# Fitting a small binder to a charged face of a CRM domain

How does a small protein grip a surface that water already solvates well? That was the problem posed by our target, a bacterial CRM domain-containing protein. Its site mixed helical glutamates and a lysine with leucines and a loop phenylalanine, and covering such nonpolar groups risks stripping water from the charges beside them.

The target sequence was: MSDALTSAQTRKLKAIAQRLDASIKIGKNGLTDGFLKEVDDALKRDELVKVRFVEFKEEKKELAPKIAEQTQSHLVTRVGHVAVYYREKPDPAKRNIKE

The starting design, a 93-residue minibinder, was: DSKQVADKNIIDDGKEYRVEVFQIPQKDGSVKFLILVGLIEDGKYKPFALLLVLAKSKKKAEERLELVRKLANQEISLEEFLKISEKNFEILN

Here is the predicted structure of the unmutated complex.
Amino acid sequence: MSDALTSAQTRKLKAIAQRLDASIKIGKNGLTDGFLKEVDDALKRDELVKVRFVEFKEEKKELAPKIAEQTQSHLVTRVGHVAVYYREKPDPAKRNIKE
Amino acid sequence: DSKQVADKNIIDDGKEYRVEVFQIPQKDGSVKFLILVGLIEDGKYKPFALLLVLAKSKKKAEERLELVRKLANQEISLEEFLKISEKNFEILN
């Protein structure tokens, strides 16, 4: 797991996240292998992903960090029923999101 | 204010599981328990079960905590723990 995000990194990632149209939904089955793989794939592709709590809205505070743990990503923010995750690509030359 | 009341790996029927339990107080004084169980294979977590159990009284919440302790100490099996949760109709959708 990489180092914690700085305040500047967090602000930049929040701004980018506001423009994301697509989200991955967590439904009644919760944190399934399929859901976690979908999040992992989106992080590998885009480095930044929105997860929308269609179910478990009242448990988001507990589940959002679990998703970060299981996808080895940073939880950038939680707003309303959405959590935003970031994981930079290992190869700096291939990163979508630059400093 | 939720509180994580368990985070423990157990061995049940030769398989390793990670059990995580959160205690989530409700506005009406009841307590919701969020229970996450994952199967650990080759060091990797595979989701196995997710349960929400509502304890409508302090006595019921204490009984749930005791069941969690018994599971963590392997005094009851994972199967038995899950069956008790289902039979008691304390689970909310």

All structures and mutation effects were inferred from computational predictions, and none was measured. Each round began from the best design so far, the reference, and only improvements were carried forward.

## The binder's sheet and the target's helices

Round 1 tried I24A, L36N and K46R, and predicted binding dropped sharply. Binder I24 had rested against target E62, and binder L36 against L63 and K66, while K46 had only grazed target D33. The variant could not be placed reliably. Lost nonpolar surface was a plausible cause, though the mutations were not separated.

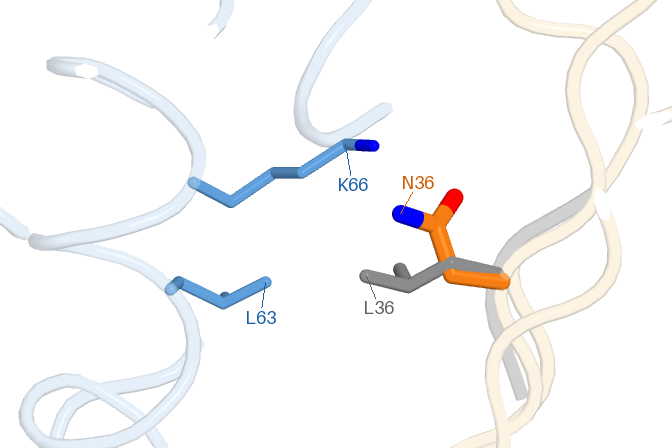
L36N near target L63 and K66, overlaid on the reference pose, with the old side chain gray, the new one orange and target residues blue. Here and below, any dashes link polar atoms that lie close in one sampled model; the discussion ignores those that don't recur across predictions.

With I24V, Y45F and K46I in round 2, the complex was predicted to be far less stable, and no clear binding arrangement emerged. Valine shortened the side chain facing target E62, phenylalanine removed a hydroxyl from the ring lying on target K66 and Q70, and isoleucine removed a positive charge near target D33. Any of these could have contributed.

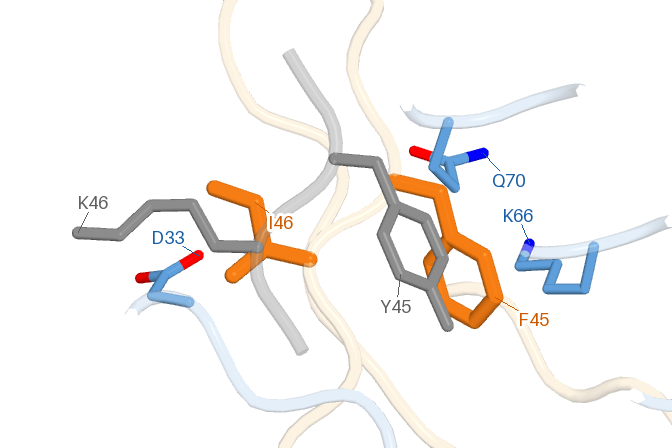
Y45F and K46I, overlaid on the reference pose, with target D33, K66 and Q70.

Where K46R was made alone, in round 3, predicted affinity was about the same. Arginine lay against target D33 and formed a salt bridge that lysine had not. Exposed ion pairs compete with water, which may explain why this one earned nothing. Lysine stayed.

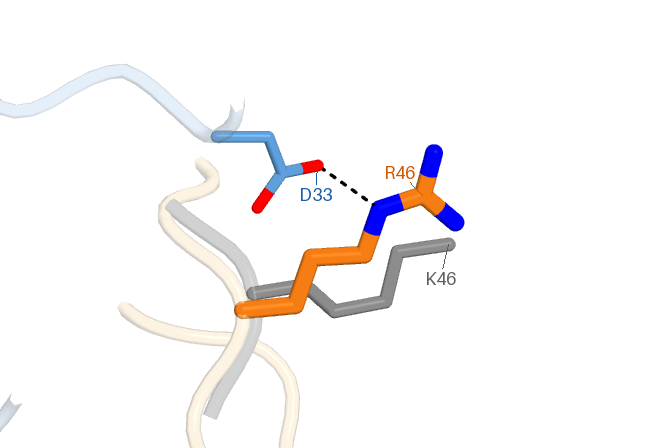
K46R beside target D33.

## The target's loops and neighboring glutamates

Introduced in round 4, P47L had little effect on modelled binding. Proline had touched target L31, T32 and L36. Of these, leucine kept only L31, but it added a backbone hydrogen bond to target Q70, perhaps using the amide hydrogen that proline lacks. Elsewhere, binder L50 reached target L63, while binder R18 lost its salt bridge to E69. Gains and losses apparently cancelled, and the reference stood.

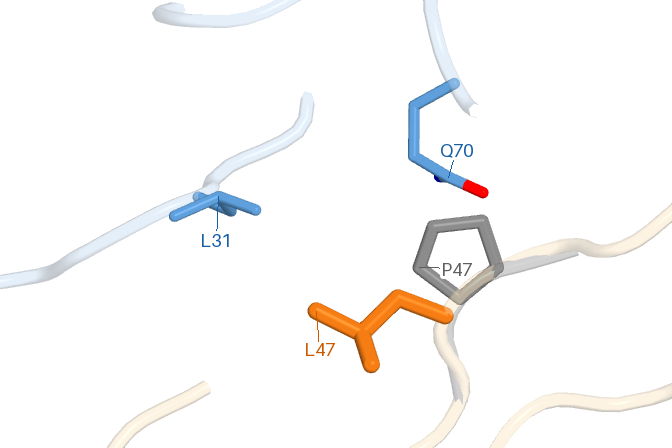
P47L with target L31 and Q70, the old binder overlaid on the new pose.

Round 5 tried L52M, and computed binding fell. Leucine had sat against target F56 and E59, whereas the variant's placement was uncertain. Both side chains are nonpolar, so leucine's branched, less flexible shape may have fitted better.

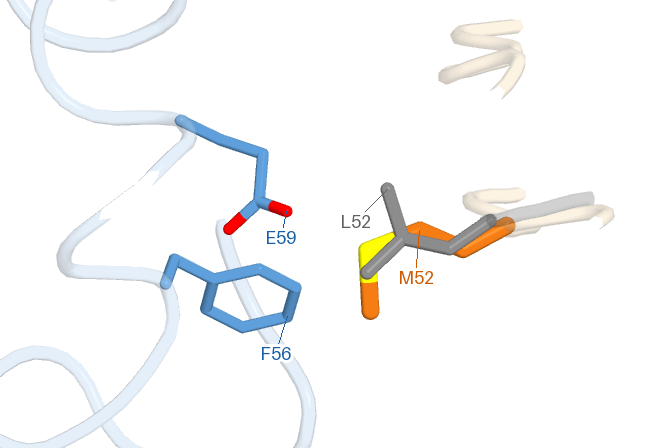
L52M beside target F56 and E59.

Once the binder acquired K32Q in round 6, the modelled complex was far less stable and had no dependable geometry. Lysine had formed salt bridges with target E58 and E59. Neutral glutamine could not offset those adjacent acids, which probably explained the loss.

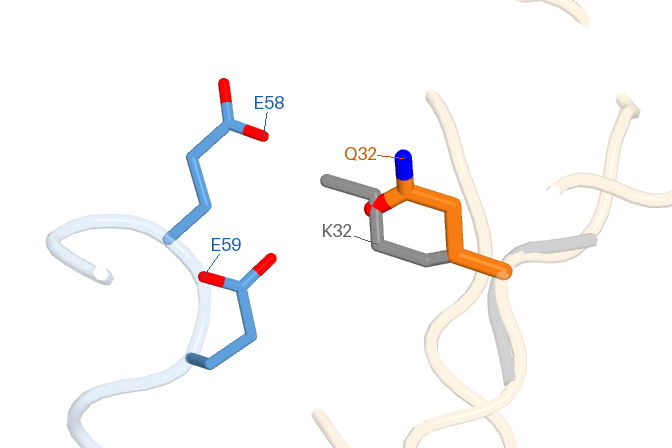
K32Q, overlaid on the reference pose, with target E58 and E59.

Where P47L, A49M and L50M were made together, in round 7, predicted affinity climbed, and this became the reference. Binder L50 had touched only target F56, but methionine spread across G30, L31, F56 and L63. Binder L47 met target L31 and Q70, again with the backbone hydrogen bond, while position 49 still made no lasting contact. Elsewhere, binder N93 reached target F56, I24 shifted from target E62 to E59, and R18 lost its bridge to target E69. Methionine's flexible reach across the nonpolar patch was an attractive explanation, but L50M was never tested alone.

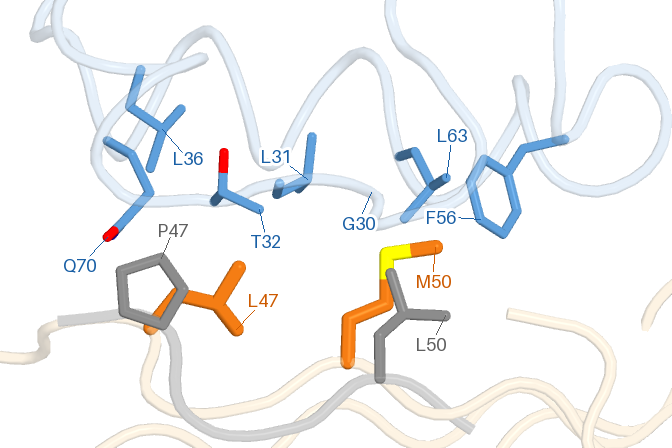
L50M and P47L among target G30, L31, T32, L36, F56, L63 and Q70.

## The middle of the sheet and its flanks

Introduced in round 8, I24L, L34H and N93Q severely impaired predicted binding, leaving the docking unresolved. Binder I24 had contacted target E59, and N93 target F56, while L34 had lain across target E59, E62 and L63. A polar ring in that central position was one suspect among the three.

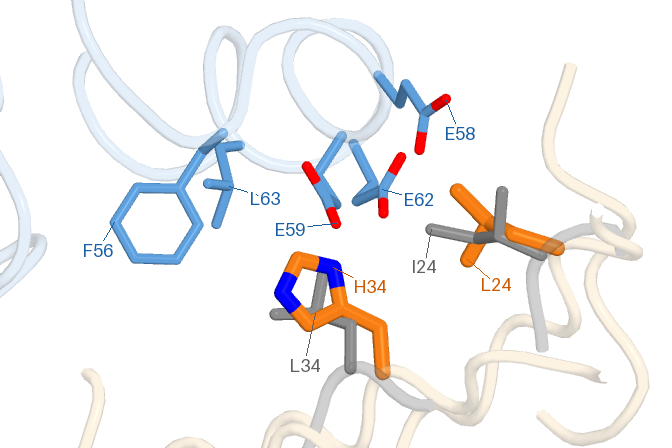
L34H and I24L with target F56, E58, E59, E62 and L63.

Round 9 tried L47F, and modelled binding fell steeply. Leucine had fitted against target L31 and Q70. The rigid aromatic ring may have been too bulky to preserve that fit and the backbone hydrogen bond, although no trustworthy structure confirmed it.

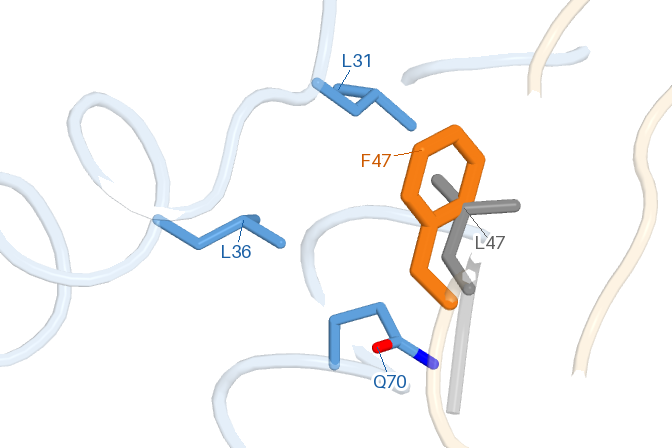
L47F near target L31, L36 and Q70.

With R18L, K32Q and K46R in round 10, the complex was expected to be far less stable, and its arrangement was unclear. Binder R18 had stood near target K66, K46 by now bridged to target D33, and K32 paired with target E58 and E59. K32Q had been damaging alone in the starting design, so it may have sufficed here.

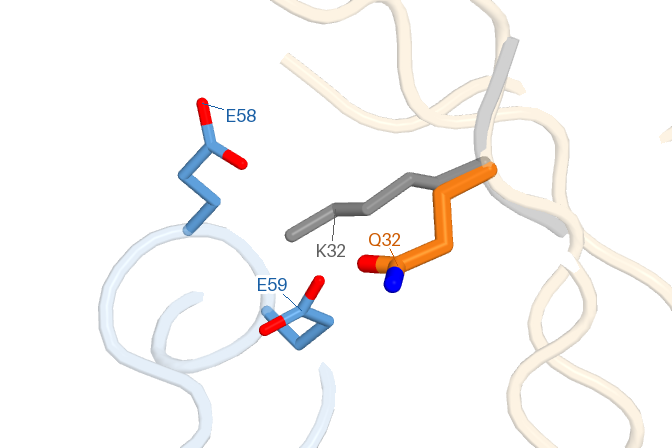
K32Q beside target E58 and E59, superimposed on the reference pose.

Where L34F, L36S and L52M were made, in round 11, predicted affinity plunged. They enlarged the side chain over target E59, E62 and L63, shrank one that brushed L63 and K66, and repeated the unfavorable methionine beside F56. Without a reliable complex, the blame could not be divided.

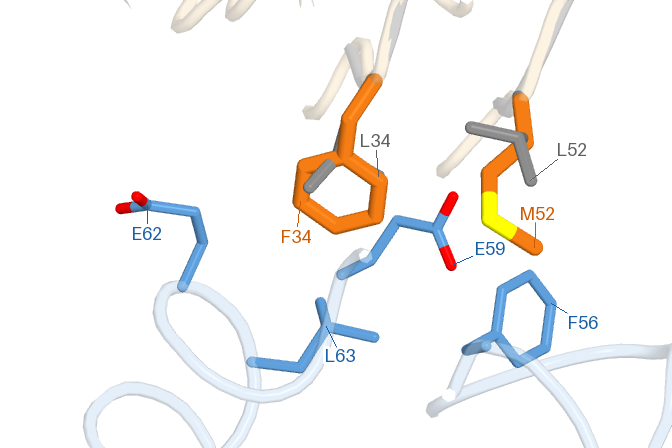
L34F and L52M, overlaid on the reference pose, with target F56, E59, E62 and L63.

Introduced in round 12, F22K, L34V and L36A greatly weakened computed binding, and the binder found no settled position. Its F22 had leaned on target E62, so lysine offered a complementary charge. Yet all three mutations removed nonpolar bulk facing that helix, which may have outweighed any attraction.

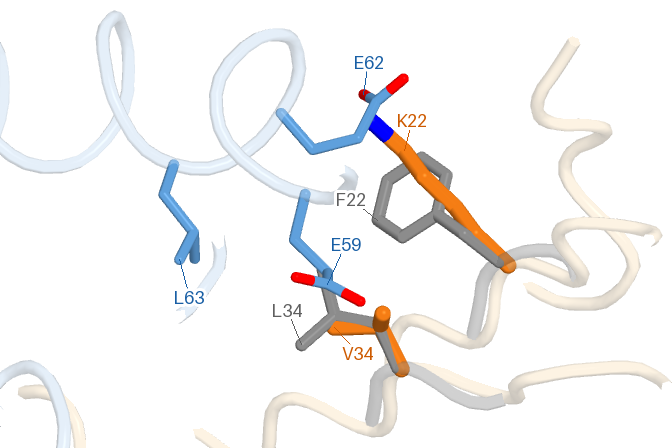
L34V and F22K, overlaid on the reference pose, with target E59, E62 and L63.

Round 13 tried L34V alone, and predicted binding dropped sharply, again without a convincing placement. Valine is just one carbon smaller than leucine but branches closer to the backbone. It probably could not span target E59, E62 and L63 as leucine had.

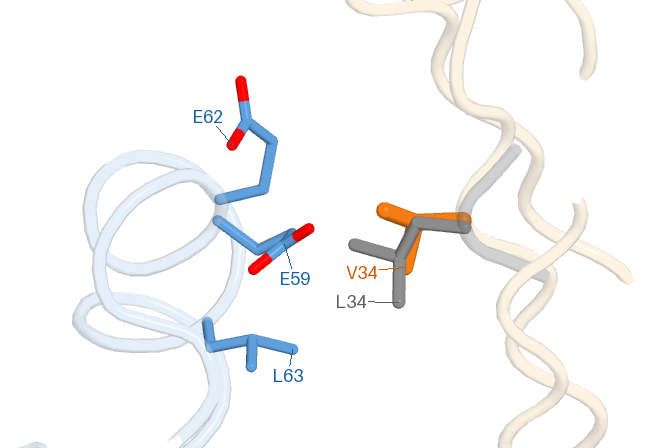
L34V facing target E59, E62 and L63.

## Along the target's charged helix

Given R18E in round 14, the modelled complex became far less stable and poorly defined. Arginine had been close to target K66, another positive charge, so glutamate looked sensible locally. The contacts did not explain the result, though adding an acid near a glutamate-rich helix may have been costly.

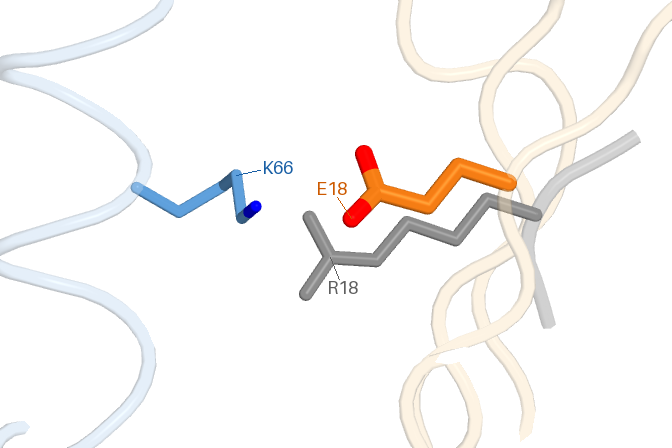
R18E near target K66.

Where S2F, K32L and L47F were made, in round 15, expected affinity fell a long way, and the new contacts could not be read. The binder gave up the serine that had hydrogen-bonded to target E62 and the charge that had paired with E58 and E59. It also carried L47F, already harmful alone.

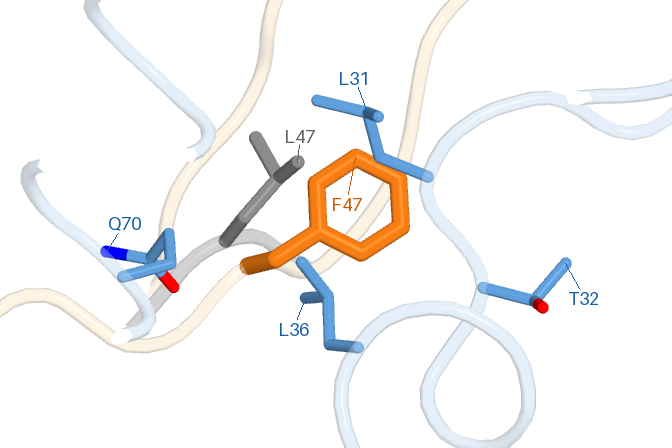
L47F, overlaid on the reference pose, with target L31, T32, L36 and Q70.

Introduced in round 16, I24Y improved predicted binding and joined the reference. Isoleucine had touched only target E59, whereas tyrosine lay along E58, E59 and E62 and hydrogen-bonded to E62. Binder Q26 also gained a hydrogen bond to target E58, while binder L34 lost contact with E62. Tyrosine seemed to suit both parts of a glutamate, offering a ring for the carbon stem and a hydroxyl for the charged tip.

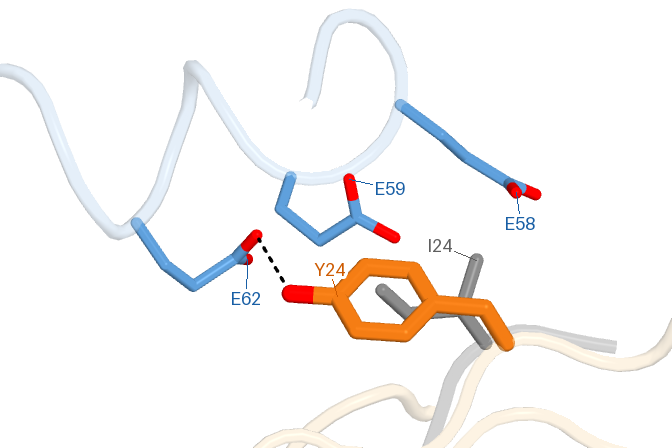
I24Y with target E58, E59 and E62.

Round 17 tried E20I, and computed binding dropped steeply. Glutamate had formed a salt bridge with target K66. Short, branched isoleucine may have removed that interaction without supplying a substitute, but the variant's position was too uncertain to tell.

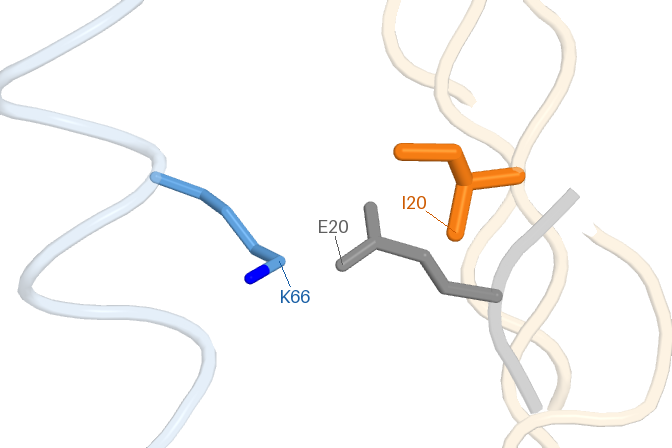
E20I beside target K66.

With E20S, K46S and L52H in round 18, the complex was predicted to be far less stable, with no clear docking. The serines removed the partners of target K66 and D33, and histidine put a polar ring where leucine had met target F56 and E59. Their separate costs remained unknown.

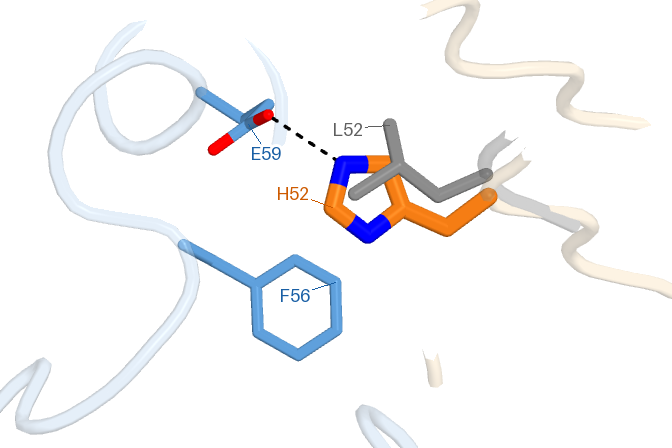
L52H near target F56 and E59.

Where E20W was made, in round 19, predicted affinity was roughly preserved, and the reference kept its glutamate. Tryptophan traded the salt bridge for packing against target K66. Binder Y45 gained a hydrogen bond to target E69, and binder R18 no longer sat near K66. The bridge therefore appeared replaceable, perhaps because a broad ring could cover the lysine's carbon chain where isoleucine could not.

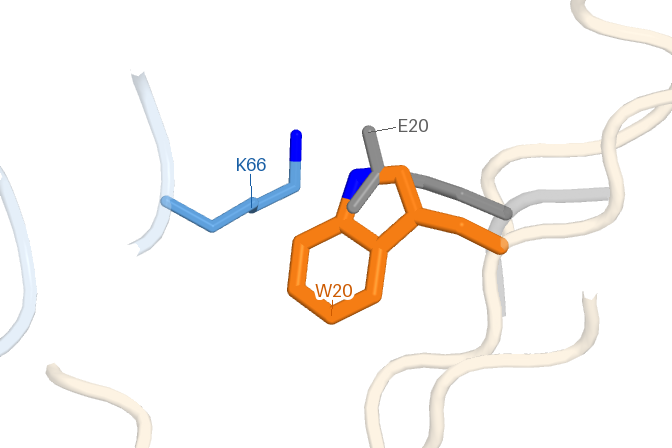
E20W beside target K66.

## The whole interface

The best design came from round 16 and carried I24Y, P47L, A49M and L50M. It was predicted to bind far better than the start, with a confidently modelled interface.

Its sequence was: DSKQVADKNIIDDGKEYRVEVFQYPQKDGSVKFLILVGLIEDGKYKLFMMLLVLAKSKKKAEERLELVRKLANQEISLEEFLKISEKNFEILN

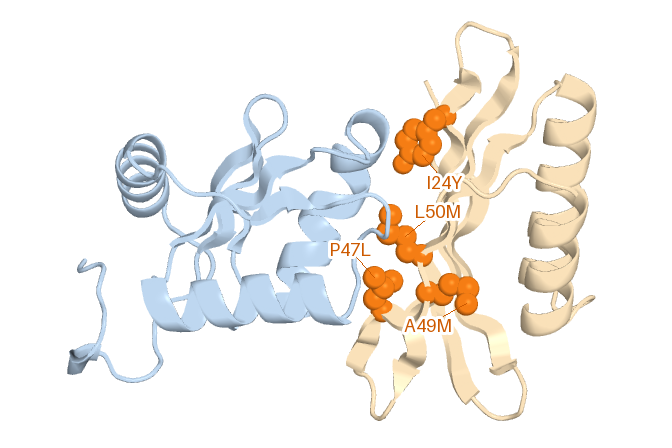
The final complex, with the target pale blue, the binder pale orange and side chains that differ from the start as orange spheres.

So what did this target want? The predictions favored closely fitted nonpolar side chains over target L31, F56 and L63: leucines at binder positions 34, 47 and 52, and methionine at 50, although the gain involving 47 and 50 came only as a set with M49. Binder Y45 and L47 added backbone hydrogen bonds to target Q70. Against target E58, E59 and E62, they favored a positive charge at binder position 32 and tyrosine at 24. Opposite target K66, position 20 accepted either glutamate or tryptophan.

The predictions argued against neutralizing binder K32, shortening L34, or placing phenylalanine at 47, methionine at 52, isoleucine at 20 or glutamate at 18. On this surface, they favored side chains with the reach and shape to fit, and being nonpolar was not enough.